# A nanobody against a Pseudomonadota acetyltransferase

The nanobody covers a mixed surface on this Pseudomonadota acetyltransferase: a strand near the N terminus, a neighbouring helical patch, and a loop between two further strands that displays a glutamate beside an isoleucine. Every structure and binding effect described here is computed, not measured.

Target sequence: MWITIAPFVTIMKIVLLNAATFPIYRSGLASLLIDAVTYGASVGYNTHTLSQEEAEGYFHSLRPAIEREALLLWIARDEIGIIGTIQLVLCQKPNGLNRAEIQKLLVHSRSRRTGIGHKLIIAAENTAVQLRRGLIYLDTQSGSSAESFYRAQGYRYVGEIPDYACTPNGNYHPTAIYFKRLFTVVQPHTAIQN

Starting nanobody: QWQLVESGGGLVQAGGSLRLSCTASGFTISDFVMGWYRQTAGNEREWVAWISRSGRTNYADSVKGRFTISRDNAKNTVYLQMNSLKPEDTAVYYCAADKLRSDTEKDDIYWGQGTPVTVSS

Structure prediction before any mutation:
């Protein structure tokens, strides 16, 4: 006899973390990174495996930049865990306050539903607009499915840098560089304090 | 006023067991994802376990197979059964209630006051 129980409606939430809340999710973020490395994502590791301690160490290392608000980190979560993340690195150079870089866009393999990556990038882009960051750029492994994803989000190809990163199989691959201009930043002219 | 009150902490020998309880007042946990976190002195609060509204569970790797989270919605209480305790499990344990809502980018987590657990070698 087959008994089917109707599932609960799944709720998913995108959350921007801050210095106080980031530590709460560090172990879940580490699990997400381990999942990504296991499936061969180019995220700065050259092996098929990554320990929980190593993954937690990476995320712990981000805390000073999160405290300074030089790095913004979102999670996507459901009722039982973290299913995605994205980082937005805000340029701190005085001549680059118009730009930001997307890093570490990850979606958990158990949650490869249409739309999580899109929701994460929209959250990052909306915040970039609020912070007057009109130029967003990124790099991703040439030939990867991530390129098709970013092109679908309106990112434009610039070019490649050869031999940029070693994948877990030990081969070096080029990185493809993309950008998106959300708006053109102009310096406001004010006569208030001169 | 909304409160979470933990109990059941204490001193235990390595290899021993403890059962933590967390009782809510001012709200009904049936609508919440419930969880346990822990914090050692000078360190960040870390996730231990979550339990969904329907009873699905997830655990930090460091406690899988040793800890069991459960909920009793009729008693408005969530539990953490901790077996095979190690000195590394020494921490203040916090209960958390999260009304997971898609209409905000901020966490809305209600925290308890914490219950200390000490595991001696």
């Amino acid at each position: 006899m087959w008994i089917t129980i109707a599932p609960f409606v799944t709720i998913m939430k995108i959350v921007l973390l801050n210095a106080a809340t980031f530590p709460i999710y560090r172990s879940g973020l580490a699990s997400l990174l381990i999942d990504a490395v296991t499936y061969g994502a180019s995220v700065g590791y050259n092996t098929h495996t990554l320990s929980q301690e190593e993954a937690e160490g990476y995320f712990h290392s981000l805390r000073p930049a999160i405290e300074r608000e030089a790095l913004l980190l979102w999670i996507a979560r459901d009722e039982i865990g973290i299913i995605g993340t994205i980082q937005l690195v805000l340029c701190q150079k005085p001549n680059g306050l118009n730009r930001a870089e997307i890093q570490k866009l990850l979606v958990h393999s158990r949650s490869r539903r249409t739309g999580i990556g899109h929701k994460l990038i929209i959250a990052a882009e909306n915040t970039a607009v609020q912070l007057r960051r009109g130029l967003i750029y990124l790099d991703t492994q040439s030939g990867s499915s991530a390129e098709s994803f970013y092109r679908a989000q309106g990112y434009r190809y610039v070019g490649e840098i050869p031999d940029y990163a070693c994948t877990p199989n030990g081969n070096y691959h080029p990185t493809a560089i993309y950008f998106k201009r959300l708006f053109t930043v102009v310096q406001p002219h004010t006569a208030i304090q001169n | 006023q909304w409160q979470l009150v933990e109990s059941g902490g204490g001193l235990v020998q390595a290899g021993g067991s403890l059962r933590l309880s967390c009782t809510a007042s001012g709200f009904t946990i049936s609508d919440f994802v419930m969880g346990w976190y822990r914090q050692t002195a000078g360190n960040e609060r870390e996730w231990v376990a979550w339990i969904s509204r329907s009873g699905r569970t997830n655990y930090a790797d460091s406690v899988k197979g040793r800890f069991t989270i459960s909920r009793d919605n009729a008693k408005n209480t969530v539990y953490l059964q901790m077996n095979s305790l190690k000195p590394e499990d020494t921490a203040v344990y916090y209960c958390a209630a999260d009304k997971l809502r898609s209409d905000t980018e901020k966490d809305d987590i209600y925290w308890g006051q914490g219950t200390p657990v000490t595991v001696s070698s």

Numbering runs sequentially along each chain, without an antibody scheme. At the start, the nanobody's framework meets target Pro23, Ile24, Arg26 and Arg63, CDR2 holds the target loop at Glu79 and Ile80, and CDR3 lies along target Ile11 to Leu16 while also reaching Arg77. Each mutant is made from the current lead and compared with it.

## 1. R101Y

Arg101 in CDR3 only grazes target Lys13. So here's the deal with R101Y: it is predicted to bind worse. No reliable pose emerges, and so light a contact does not explain the loss.

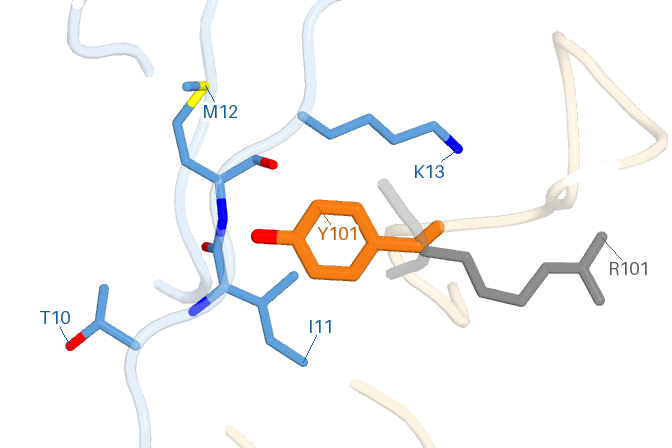
R101Y laid onto the earlier pose near target Thr10 to Lys13, with the old side chain gray, the new one orange and target residues blue. Dashes in these pictures mark polar contacts in a single prediction; the text goes by what most predictions agree on, which may be fewer bonds.

## 2. L100F

Leu100 in CDR3 sits between the target's strand and loop, against Ile11, Lys13, Arg77, Asp78 and Glu79. Binding-wise, L100F is predicted to be improved, and it becomes the current lead.

Phe100 keeps those neighbours and adds target Met12, while binder Asp98 gains a salt bridge to target Lys13. The larger, flat ring probably fills this space better, lying against the nonpolar stems of the charged side chains.

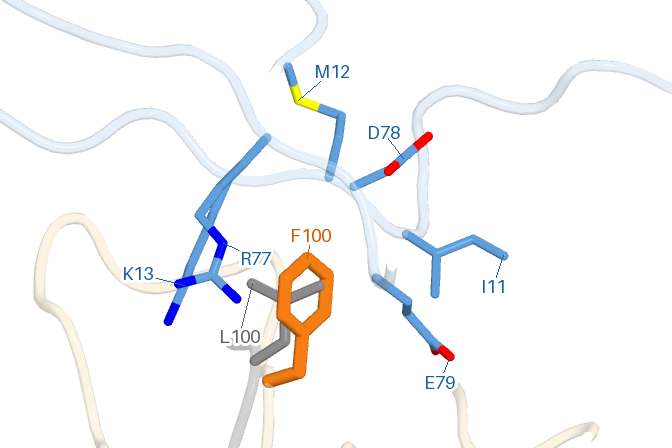
L100F among target Ile11, Met12, Lys13, Arg77, Asp78 and Glu79.

## 3. F100L/S102E

Phe100, between strand and loop, returns to leucine, and CDR3 Ser102, which brushes target Ile11 to Lys13, becomes glutamate. For modelled binding, the pair is very harmful. There is no dependable pose to inspect. Losing the ring should cost something, but the size of the drop suggests that the glutamate adds a penalty.

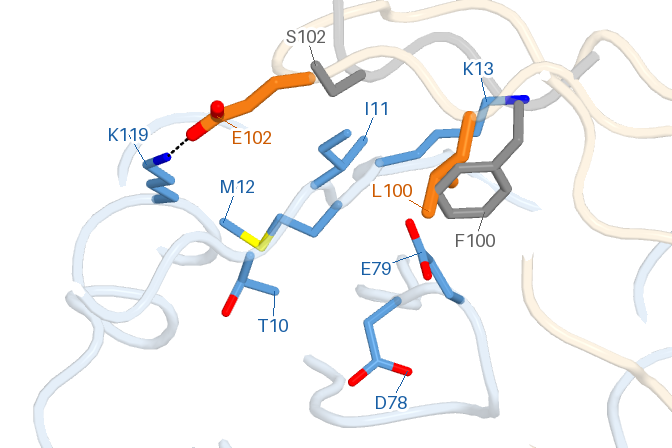
F100L/S102E with target Thr10 to Lys13, Asp78, Glu79 and Lys119.

## 4. R53H

Arg53 in CDR2 holds target Glu79 through a salt bridge and a backbone hydrogen bond. Here's my read on R53H: a large predicted loss in affinity. The mutant cannot be placed with confidence. Histidine is shorter and mostly neutral, so it probably cannot replace arginine's charge pairing.

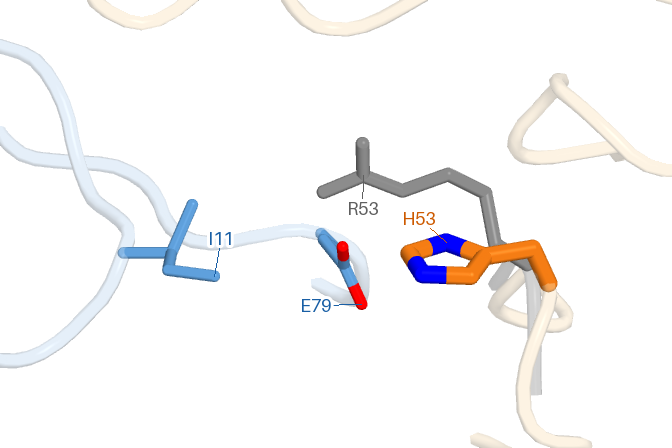
R53H beside target Ile11 and Glu79.

## 5. R56W

Arg56 in CDR2 rests against target Ile80. The deal with R56W is that it is expected to bind worse. Trp56 still lies on Ile80, so the contacts leave the loss unexplained. A hydrophobic neighbour apparently does not guarantee a return on a bigger hydrophobic side chain.

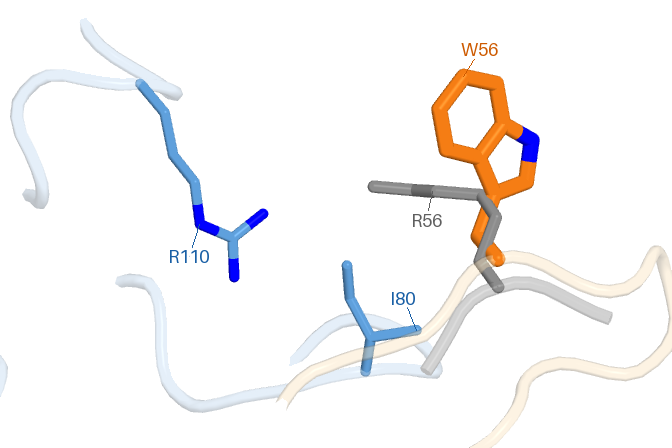
R56W with target Ile80 and Arg110.

## 6. F100L/T104V

Leucine replaces the ring between strand and loop, and valine replaces CDR3 Thr104, which skims target Lys13 and Ile14. Binding-wise, this mutant is computed to be impaired.

Leu100 loses target Met12, while Val104 remains as peripheral as the threonine. Given mutant 2, giving up phenylalanine could be explanation enough.

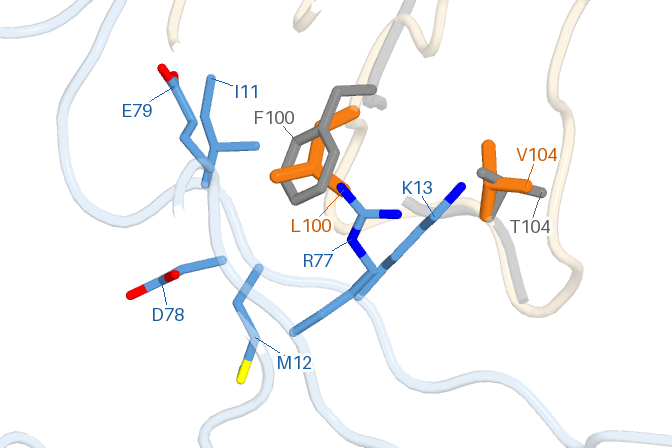
F100L/T104V with target Ile11 to Lys13 and Arg77 to Glu79.

## 7. W50D/F100Y

Trp50 in CDR2, which lies against target Arg77 and Ile80, becomes aspartate, and Phe100 gains a hydroxyl between strand and loop. For predicted binding, the combination is severely harmful.

No trustworthy pose results. Aspartate could in principle pair with target Arg77, but it gives up tryptophan's broad packing surface, and the tyrosine hydroxyl may be costly to bury. Either replacement could be responsible.

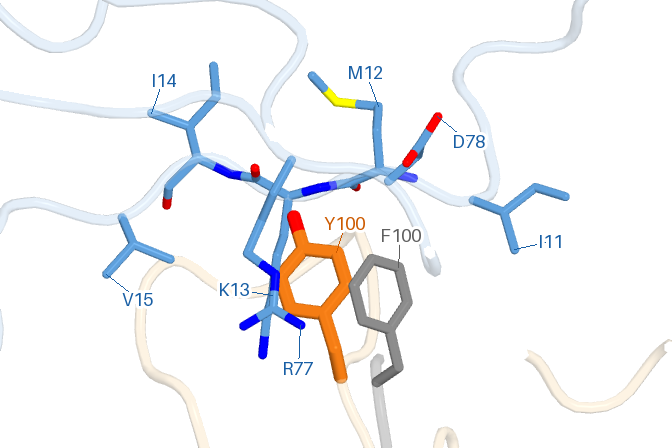
F100Y laid onto the earlier pose, with target Ile11 to Val15, Arg77 and Asp78.

## 8. R53Y

Binder Arg53, the partner of target Glu79, now becomes tyrosine. My read on R53Y is a steep fall in computed affinity.

Tyr53 makes no lasting contact with the target. Binder Arg56 picks up a salt bridge to Glu79 without rescuing the mutant, which suggests that the placement of the positive charge matters.

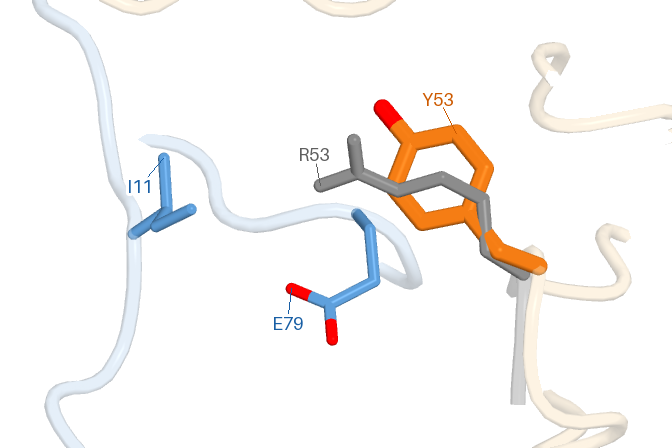
R53Y beside target Ile11 and Glu79.

## 9. S52N/R101D

Ser52 in CDR2 tucks against target Glu79, and Arg101 in CDR3 lightly touches target Lys13. Here's the deal with S52N/R101D: it is predicted to bind far worse.

Its pose is uncertain. Asparagine may crowd Glu79, or the charge reversal may disturb CDR3, but the two effects cannot be separated.

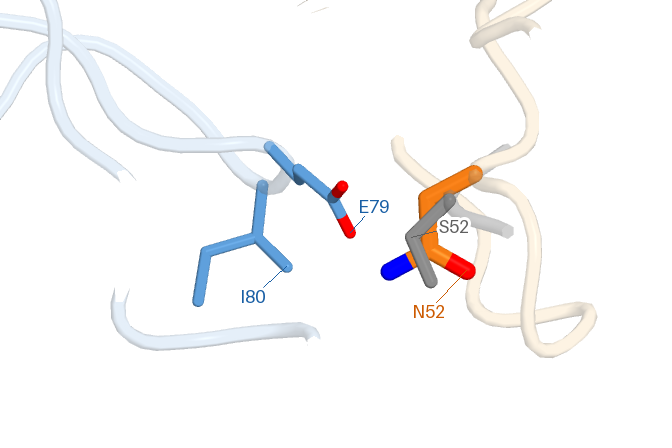
S52N next to target Glu79 and Ile80.

## 10. R56K/F100I

Binder Arg56, on target Ile80, becomes lysine, while Phe100, between strand and loop, becomes isoleucine. Binding-wise, the mutant is modelled as badly impaired.

It finds no convincing pose, although one replacement preserves charge and the other hydrophobicity. Branched isoleucine may fit the ring's space poorly, though the lysine could also contribute.

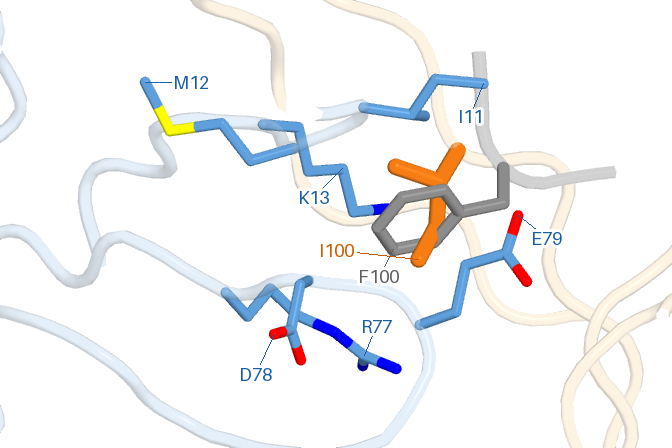
F100I among target Ile11 to Lys13 and Arg77 to Glu79.

## 11. R53Q/D98N

Two charged binder residues become amides: Arg53, paired with target Glu79, and CDR3 Asp98, paired with target Lys13 and Arg77. For binding, R53Q/D98N is predicted to be very harmful.

No pose is secure. Neutral amides cannot form salt bridges, so the result fits the other Arg53 replacements, but it does not establish what Asp98 contributes alone.

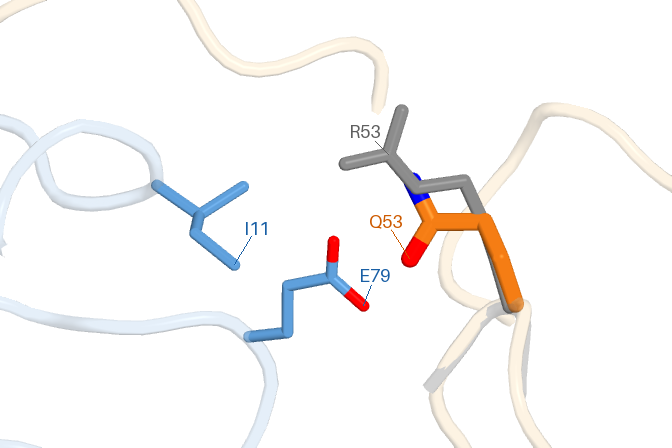
R53Q laid onto the earlier pose, beside target Ile11 and Glu79.

## 12. D103G/E105V

In CDR3, Asp103 has no persistent target contact, and Glu105 only skirts target Ile14, Val15 and Leu16. Here's my read on D103G/E105V: a large predicted gain in affinity. It becomes the current lead, with Phe100 retained.

Gly103 now forms backbone-to-backbone hydrogen bonds with target Met12 and Ile14. Val105 bonds likewise to Ile14 and leans on target Lys13, while binder Thr104 settles against Ile14. The loop seems to pair with the target strand much as in a β-sheet. Glycine's flexibility may allow the approach, and valine favors an extended backbone, but the credit belongs to the pair.

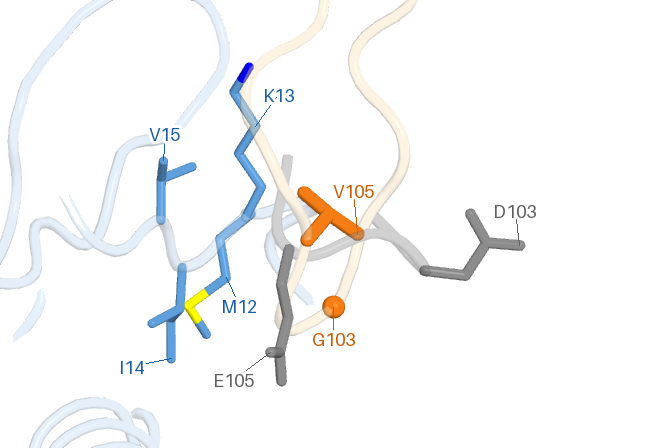
D103G/E105V along target Met12, Lys13, Ile14 and Val15.

## 13. S102L/I109W

Two CDR3 side chains grow: Ser102, in glancing contact with target Ile11 and Met12, and Ile109, which just reaches target Tyr25. The deal with this mutant is that it is expected to bind much worse. Without a reliable pose, I can only suggest that added bulk at one or both sites disturbs the loop.

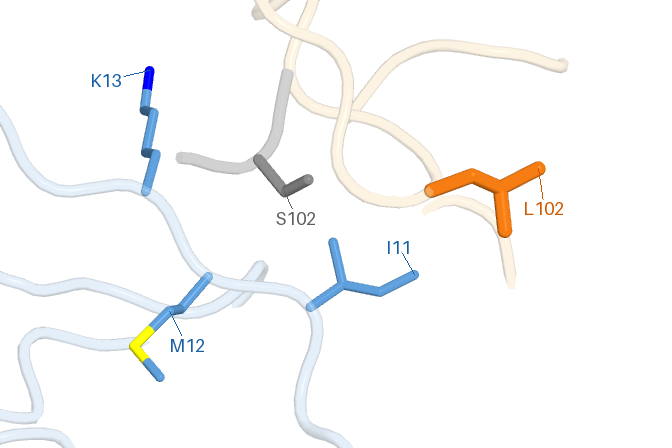
S102L laid onto the earlier pose, near target Ile11, Met12 and Lys13.

## 14. V105Y

Binder Val105 lies against target Lys13 and shares a backbone hydrogen bond with target Ile14. Binding-wise, V105Y is predicted to be strongly impaired. Tyr105 keeps both interactions, so the contacts do not account for the drop. A compact, β-branched residue may simply suit this stretch better.

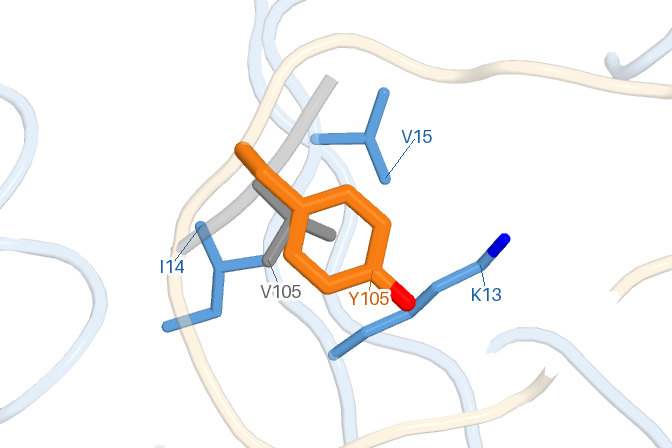
V105Y beside target Lys13, Ile14 and Val15.

## 15. F100I/R101H

Binder Phe100, between strand and loop, becomes isoleucine, and Arg101, at the fringe of target Lys13, becomes histidine. For computed binding, the pair is very harmful.

No well-defined pose emerges. Both positions have featured in earlier losses, so the missing ring is a plausible cause but not the only one.

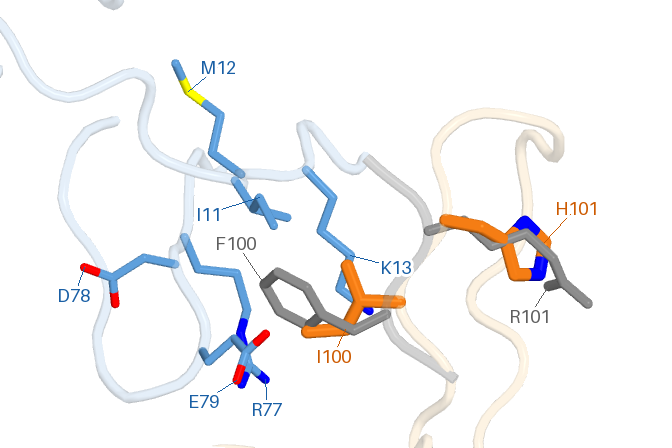
F100I/R101H with target Ile11 to Lys13 and Arg77 to Glu79.

## What this target wants

The best design is mutant 12, carrying L100F/D103G/E105V. It is predicted to bind far better than the starting nanobody, and its interface is modelled with confidence.

Final nanobody: QWQLVESGGGLVQAGGSLRLSCTASGFTISDFVMGWYRQTAGNEREWVAWISRSGRTNYADSVKGRFTISRDNAKNTVYLQMNSLKPEDTAVYYCAADKFRSGTVKDDIYWGQGTPVTVSS

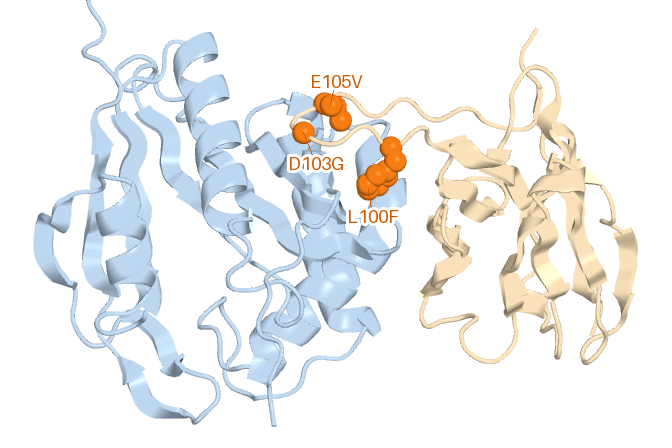
The whole final complex, with the target pale blue, the binder pale orange and side chains that differ from the start as orange spheres.

In CDR3, the predictions favor phenylalanine at 100, bridging the target's strand and loop, and Gly103 together with Val105, pairing with the backbone of target Met12 and Ile14. Acidic binder Asp98 and Asp107 both engage target Lys13, and Asp107 also hydrogen-bonds to target Tyr25.

In CDR2, they favor arginine at 53, facing target Glu79, and prefer arginine to tryptophan at 56. Binder Trp50 supplies broad aromatic packing and Ser52 a small side chain against the target loop, though neither is replaced alone.

Other binder contacts are present but untested: Val33 on target Glu79, Asn58 on Ile80, Tyr37 and Trp111 on Ile24, and Glu44 paired with Arg26 and Arg63.

The predictions argue against removing the charge at binder position 53, returning to an aliphatic residue at 100, or putting tyrosine at 105. They also counsel caution at Arg101 and Ser102: both make only light contact, yet every mutant that changes either is predicted to bind worse.